Designing a nanobody against a DUF2384 domain-containing protein

The target was a DUF2384 domain-containing protein from Gammaproteobacteria, possibly one domain of a longer chain. Its binding site combined helices and loops toward the C-terminus. All structures and binding effects here were computed, and only experiments could confirm them.

Target sequence: MTESRKYAPECPPNNIWTELKLPSEDAKVRAMVRTGFSVDLLTNIANIIGFRLALVARSIGIPSKTLARRRKHGLFNSEESGRIFCLIQVTDRVTSLFEGDRKSAGQWMQTSIPALGQKKPIEMLETTADTLAVLNLITRLEFGVHS

Starting nanobody sequence: EVQLQASGGGLVQAGGSLRLSCAASGRTSSINAMAWFRQAPGKEREFVTAINLLAGYTSYTDSVKGRFTISRDNAKNTVYLEMNSLKPEDTAVYYCATGNTDRIRGIRSEGFYNYWGQGTQVTVSS

Computed backbone of the complex, before any changes:
């Protein structure tokens, strides 16, 4: 353990990690993934991007029966929580792309995107390869790569 | 090395509709954004709408939201502006423009765009 210096010299005001009350240390977040995230966390993510919980759960491959069981017992398993972790990363990056305009971020997530082969970003969250394609596109749109 | 041809302008009564077209030719593979700007007599040219072609992202100036729609013809390098519920204050020369960056930040600025069309006149009578 160390209570000693966490490197956090700057915390952006609209950082969704802080809003979701997630620890700044990577090792602590990885331990939360192994233990399991709560349904309340997924609900909070859904609210940030303006989607119903059931839609968000389905988008990351959590069937409605599984979601119902997790609501009763409070925690997702580690595999489900790994997909939730990737969703948090996408949510953070799309919110940043739209400079905190969560309505625009959510609308974009449901838009058929030419650079993604006319797929919607919300439909590309079940596999790592698709999720990386979404994250890479967000980087291109935020910072530009054509010069 | 991109040429832009804007067309579809004309005279229309208030409440009417027009569809503008902007056809791009030349080195069109570098086009990532297209926009419409307009200039009314005696006024500065102002942003109307833009589309980022990679993201399908659109932006509209407030005075045209809900009335104008920008779209793209996937079979051609052509962008359209559907203008509905036209008002006399929409009277202007409408210019199309293209940009070559992937970004969506800055898409409303004239400096974002490298190539400009000649413009097409829209006149809305009361």
């Amino acid at each position: 353990m160390t209570e000693s210096r966490k490197y956090a010299p700057e915390c952006p005001p609209n950082n969704i990690w802080t809003e979701l009350k997630l620890p700044s240390e990577d090792a602590k977040v990885r331990a939360m993934v192994r233990t399991g995230f709560s349904v309340d966390l997924l609900t909070n993510i859904a609210n940030i991007i303006g989607f119903r919980l059931a839609l968000v759960a389905r988008s990351i491959g959590i069937p409605s029966k599984t979601l119902a069981r997790r609501r009763k017992h409070g925690l997702f398993n580690s595999e489900e929580s790994g997909r939730i972790f990737c969703l948090i990363q996408v949510t953070d990056r799309v919110t940043s792309l739209f400079e905190g305009d969560r309505k625009s971020a959510g609308q974009w997530m449901q838009t058929s995107i030419p650079a993604l082969g006319q797929k919607k970003p919300i439909e590309m969250l079940e596999t790592t390869a698709d999720t990386l394609a979404v994250l890479n596109l967000i980087t291109r749109l935020e910072f530009g790569v054509h010069s | 090395e991109v040429q832009l041809q804007a067309s579809g302008g004309g005279l229309v009564q208030a409440g009417g509709s027009l569809r503008l077209s902007c056809a791009a030719s030349g080195r069109t593979s570098s086009i990532n954004a297209m926009a419409w700007f307009r200039q009314a007599p005696g006024k500065e040219r102002e942003f109307v709408t833009a589309i980022n072609l990679l993201a399908g992202y659109t932006s509209y100036t407030d005075s045209v939201k809900g009335r104008f729609t920008i779209s793209r013809d996937n079979a051609k390098n052509t962008v359209y502006l559907e203008m509905n519920s036209l008002k006399p204050e929409d009277t202007a020369v409408y210019y199309c423009a293209t940009g070559n960056t992937d970004r969506i930040r800055g898409i409303r600025s004239e400096g974002f765009y490298n190539y400009w069309g000649q413009g097409t006149q829209v006149t809305v009578s009361s």

Residues were numbered sequentially along each chain, without an antibody numbering scheme. Initially, the binder's CDR2 loop lay against target F98, A115 and L141, while CDR3 reached target S96 to E99 and R140 to F143. Each trial altered the binder and was compared with the baseline, the best design up to that point.

The first trial combined N52W+R105K. N52 had grazed target L141, while R105 had formed a salt bridge with target E142, packed on E99 and hydrogen-bonded to the backbone of S96. The variant was predicted to be a much weaker binder, and no reliable pose emerged. Lysine kept the charge but may have lacked arginine's reach, or tryptophan may have been too bulky.

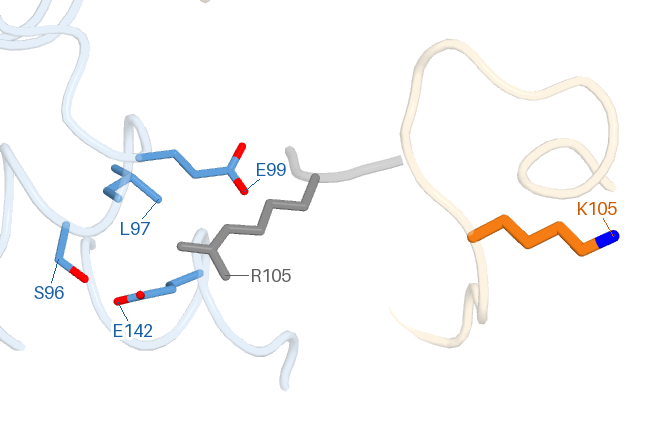
R105K near target S96, E99 and E142, with the old side chain gray, the new one orange and target residues blue. Here and below, any dashes link polar atoms that lie close in one sampled model; the text goes by what most predictions agree on, which may be fewer bonds.

Next came N52D+G56I, at residues that had lightly touched target L141 and P114, respectively. The modelled interface became far weaker, with no dependable placement. A charge beside leucine could have been costly, as could a branched side chain in place of flexible glycine.

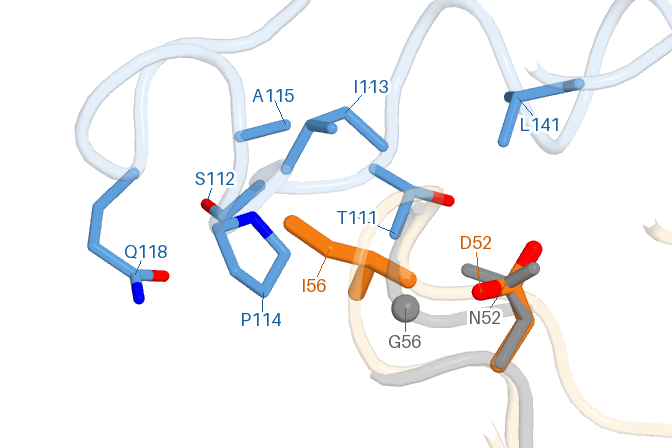
N52D+G56I near target I113, P114 and L141.

L54P+R105Y again replaced the arginine paired with target E142, along with a leucine that had packed on target A115 and shared a backbone hydrogen bond with it. Binding dropped sharply, per the model, and the pose was unresolved. Proline restricts the backbone and tyrosine cannot form a salt bridge, so either might have contributed.

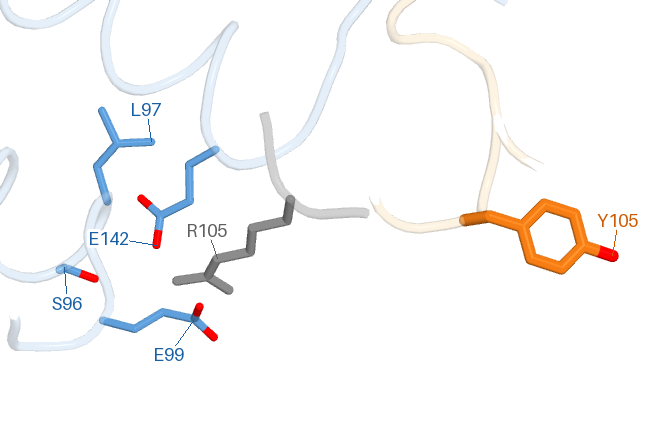
R105Y near target S96, E99 and E142.

L54V+R105S revisited those contacts with target A115 and E142. The prediction was for much poorer binding, without a trustworthy structure. Serine was probably too short to replace arginine's interactions, though valine's branching near the backbone might also have disturbed CDR2.

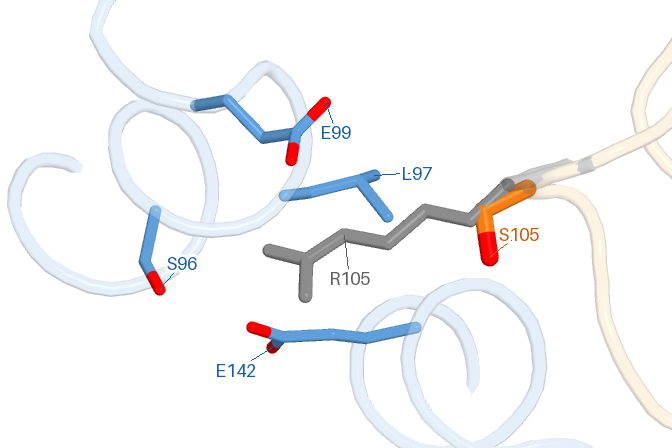
R105S near target S96, E99 and E142.

In N32D+L54F+Y57R, N32 of CDR1 had made no lasting contact, L54 had rested on target A115, and Y57 on target F98. This was computed to be a far weaker binder, with an uncertain pose. Exchanging an aromatic ring for a charge beside F98 was one plausible cause among the three.

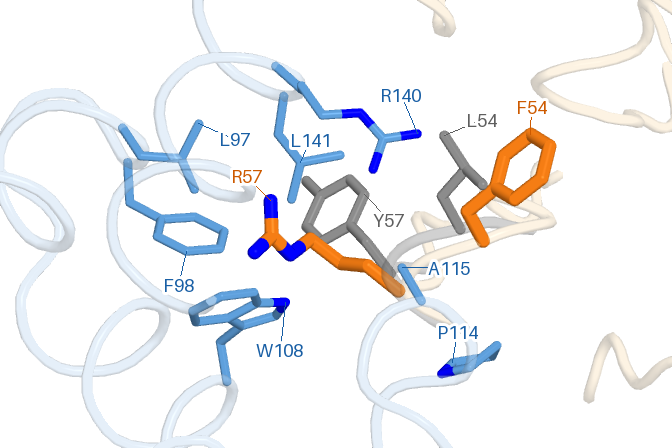
L54F and Y57R near target F98, W108 and A115.

R103Q+I104T+R105K changed CDR3. R103 had packed on target F143 and R105 had paired with target E142. Between them, I104 had packed on target L97, F98 and L141, sharing a backbone hydrogen bond with L141. The predicted interface weakened greatly, and no convincing pose remained. Polar threonine seemed a poor match for that hydrophobic patch, but both arginines were lost too.

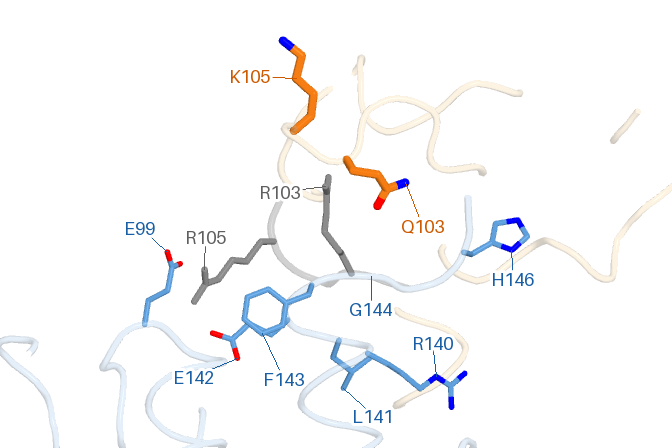
R103Q and R105K near target E99, E142 and F143.

L53T+L54D+Y57F returned to CDR2, where L53 had brushed target P114, L54 had bonded to A115, and Y57 had packed on F98. Modelled binding rose, and this became the baseline. T53, D54 and F57 all kept their predecessors' contacts, so neither the leucine at 54 nor the hydroxyl at 57 appeared essential. Binder D102 stopped packing on target R140 but gained a hydrogen bond to the backbone of V145, and binder R103 added packing on target E142. No single substitution could be credited.

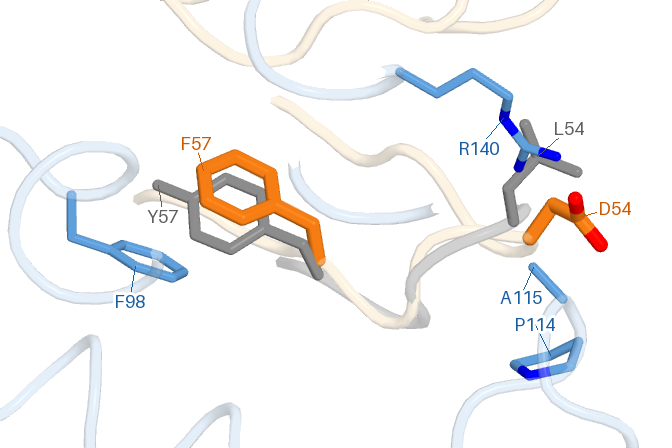
L54D and Y57F near target F98, A115 and R140.

D54S+I104T altered the residues whose backbones bonded to target A115 and L141, with I104 also packing on L97 and L141. Predicted binding was far down, and the binder could not be placed reliably. Both backbones could in principle still bond, which pointed to the lost charge or hydrophobic bulk.

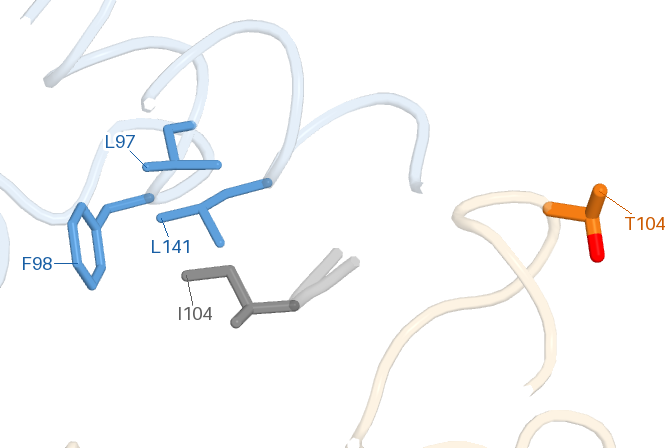
I104T near target L97, F98 and L141.

In G56A+T101S, G56 had skimmed target W108, T111, I113 and P114, and binder T101 had skimmed target G144 to H146. The variant was predicted to be a stronger binder and was carried forward. The pose shifted, A56 packed on target I113, S101 made no steady contact, and binder R103 gained packing on target G144. Alanine's methyl group may have filled a small gap, although its effect was not isolated.

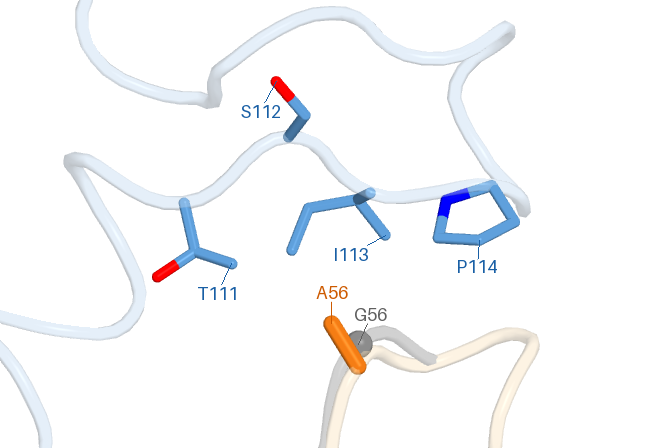
G56A near target T111, I113 and P114.

F57L+R103V replaced the ring on target F98 and the arginine lying along target E142, F143 and G144. The computed interface became much weaker. L57 packed on target F98, W108 and L141, but V103 only grazed its neighbors. Valine was probably too short to cover that stretch, and leucine's added contacts evidently did not compensate.

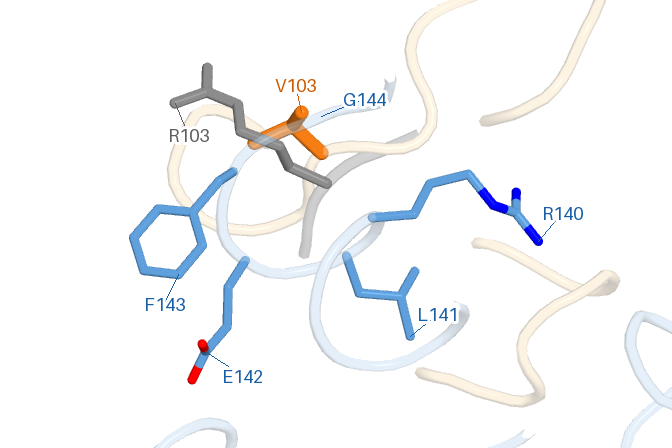
R103V near target E142, F143 and G144.

In D54S+A55F, D54 had bonded to the backbone of target A115, while A55 had packed on target L141 and hydrogen-bonded through its backbone to W108. Binding fell steeply in the model, leaving no credible pose. Phenylalanine may have crowded this spot, but D54S had also accompanied an earlier loss.

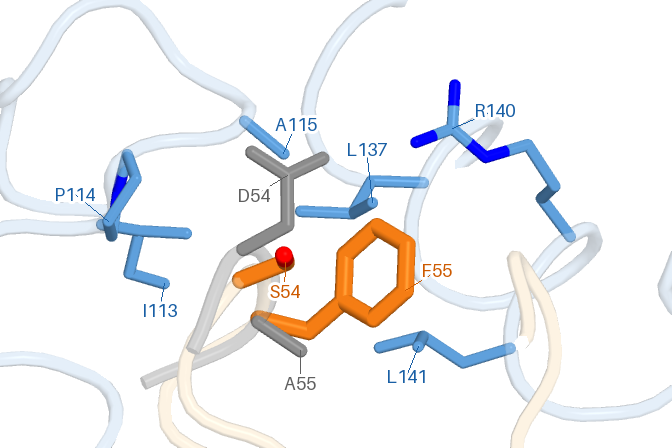
D54S+A55F near target A115, L137 and L141.

N52L+T53F changed an asparagine that by now had no steady contact and a threonine at the edge of target P114. The prediction was for improved binding, making this the baseline. L52 and F53 only brushed target L141 and P114, respectively, but the pose shifted. Binder D54 gained a salt bridge with target R140, framework K65 gained one with target D101, and F57 reached target L97 as I104 left it. The benefit therefore seemed indirect, perhaps from a reseating of CDR2.

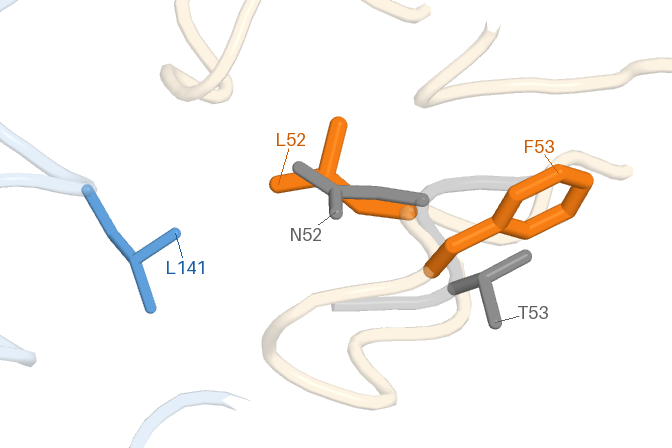
N52L+T53F near target L141.

D54T+F57D replaced the aspartate paired with target R140 and the ring on target L97 and F98. The variant was expected to bind far more weakly, and its pose was undetermined. It probably suffered from both removing a salt bridge and presenting a charge to a hydrophobic surface.

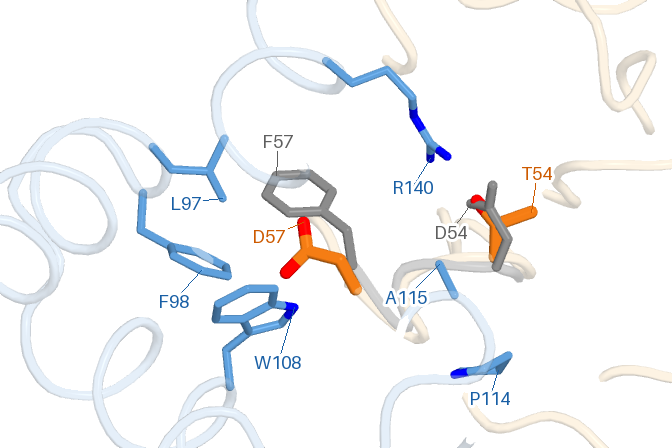
D54T+F57D near target L97, F98 and R140.

In A55K+R103K+I104T, A55 had packed on target L137 and L141, R103 on F143 and G144, and I104 on L141. The modelled interface became much weaker. K55 kept alanine's contacts, but K103 had no stable partner, and T104 traded its L141 contacts for a hydrogen bond to the backbone of target R140. The pose shifted, breaking the salt bridges of binder D54 and K65 and bringing binder D62 near the like-charged target E99. These losses likely outweighed new packing by F57 on target L141 and V145.

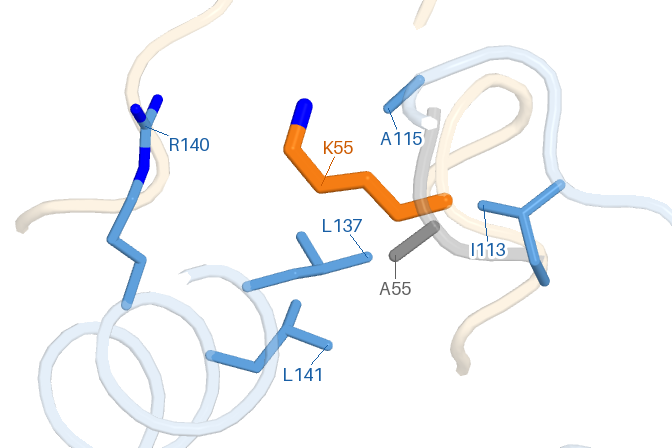
A55K near target L137, R140 and L141.

A56G+D102E changed an alanine lightly touching target W108 and T111 to P114, and an aspartate that held target R140 through packing, a salt bridge and a backbone hydrogen bond. Binding declined markedly, per the model. G56 kept most of the light contacts, but E102 had no steady partner, and binder D54 also lost its bridge to R140 while gaining packing on A115. Charge alone seemed insufficient, since the longer glutamate apparently missed the geometry that suited aspartate.

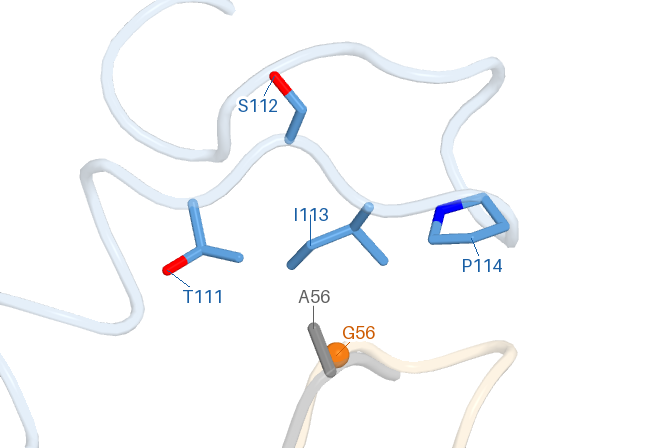
A56G near target T111, I113 and P114.

A55L+R103L again altered the residues on target L137 and L141 and on F143 and G144. Predicted binding was well down. L55 retained alanine's contacts, but L103 made no lasting ones. The pose shifted much as with the lysines, costing the D54 and K65 salt bridges and here also I104's backbone bond to target L141. Extra bulk at 55 may have displaced the binder, though R103 was removed both times.

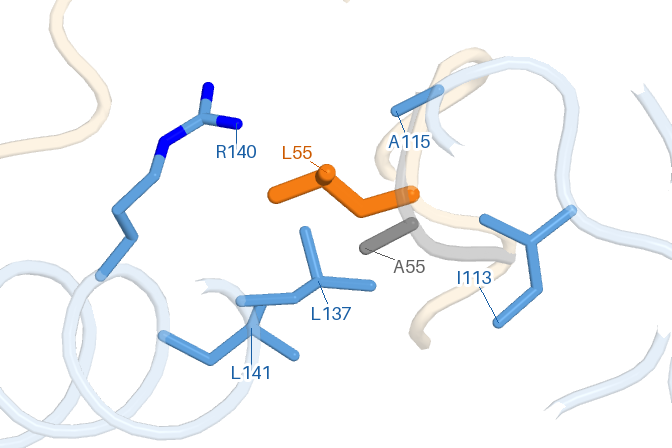
A55L near target L137, R140 and L141.

In D54H+F57Y+T58N, D54 had paired with target R140, F57 had packed on L97 and F98, and T58 had grazed F98. The variant was predicted to be a weaker binder, though by less than in the earlier losses. H54 kept the backbone bond to target A115 but lacked the salt bridge, a likely cost. Y57 kept its packing and added a hydrogen bond to the backbone of target L97, N58 still grazed F98, and binder I104 gained packing on target L97 and E142.

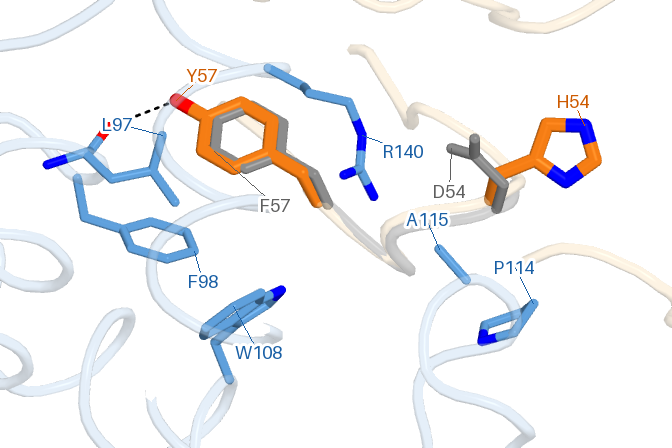
D54H and F57Y near target L97, F98 and R140.

A55G+A56I+F57Y changed the run of residues against target L137 and L141, around I113, and on L97 and F98. The computed interface became far weaker, and the binder adopted a different pose. G55 grazed target R52, I56 bonded to R52 through its backbone and packed on target A54, L55 and R58, and Y57 met target L55, I122 and E123. Tyrosine had fitted the original site before, so the changes at 55 and 56 were the likelier causes.

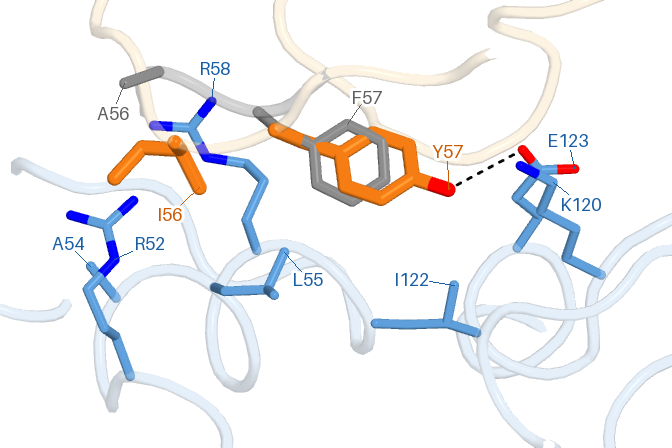
A56I and F57Y near target R52, L55, R58, I122 and E123.

The best design overall carried N52L+L53F+L54D+G56A+Y57F+T101S. It was predicted to bind far better than the starting nanobody, with a confidently modelled interface.

Final sequence: EVQLQASGGGLVQAGGSLRLSCAASGRTSSINAMAWFRQAPGKEREFVTAILFDAAFTSYTDSVKGRFTISRDNAKNTVYLEMNSLKPEDTAVYYCATGNSDRIRGIRSEGFYNYWGQGTQVTVSS

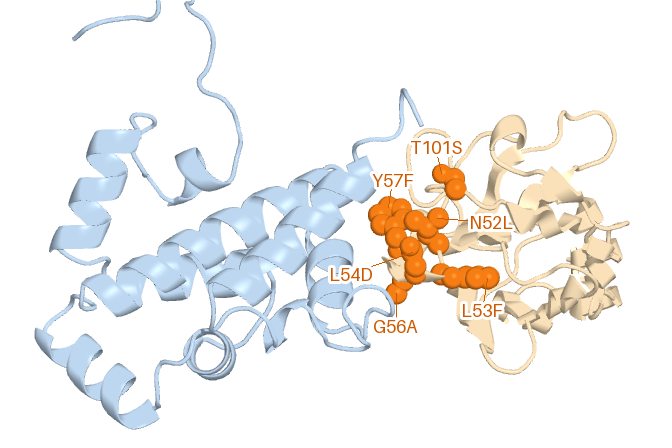
The final complex, with the target pale blue, the binder pale orange and side chains that differ from the start as orange spheres.

For this target, the predictions favored hydrophobic packing supported by backbone hydrogen bonds and well-placed charges. In CDR2, that meant aspartate at 54 for target R140 and A115, alanine at 55 against target W108, L137 and L141, alanine at 56 near target I113, and an aromatic ring at 57 on target L97 and F98. Hydrophobic residues at 52 and 53 seemed to help indirectly. In CDR3, it meant aspartate at 102 for target R140, isoleucine at 104 on target L141, and arginines at 103 and 105 along target F143 to V145. Framework K65 supplied a positive partner for target D101.

The predictions argued against bulk at 55 or 56, charge at 57, glutamate at 102, threonine at 104, and replacing D54 or either CDR3 arginine. Because every substitution was tested alongside others, these preferences remained inferences from combinations.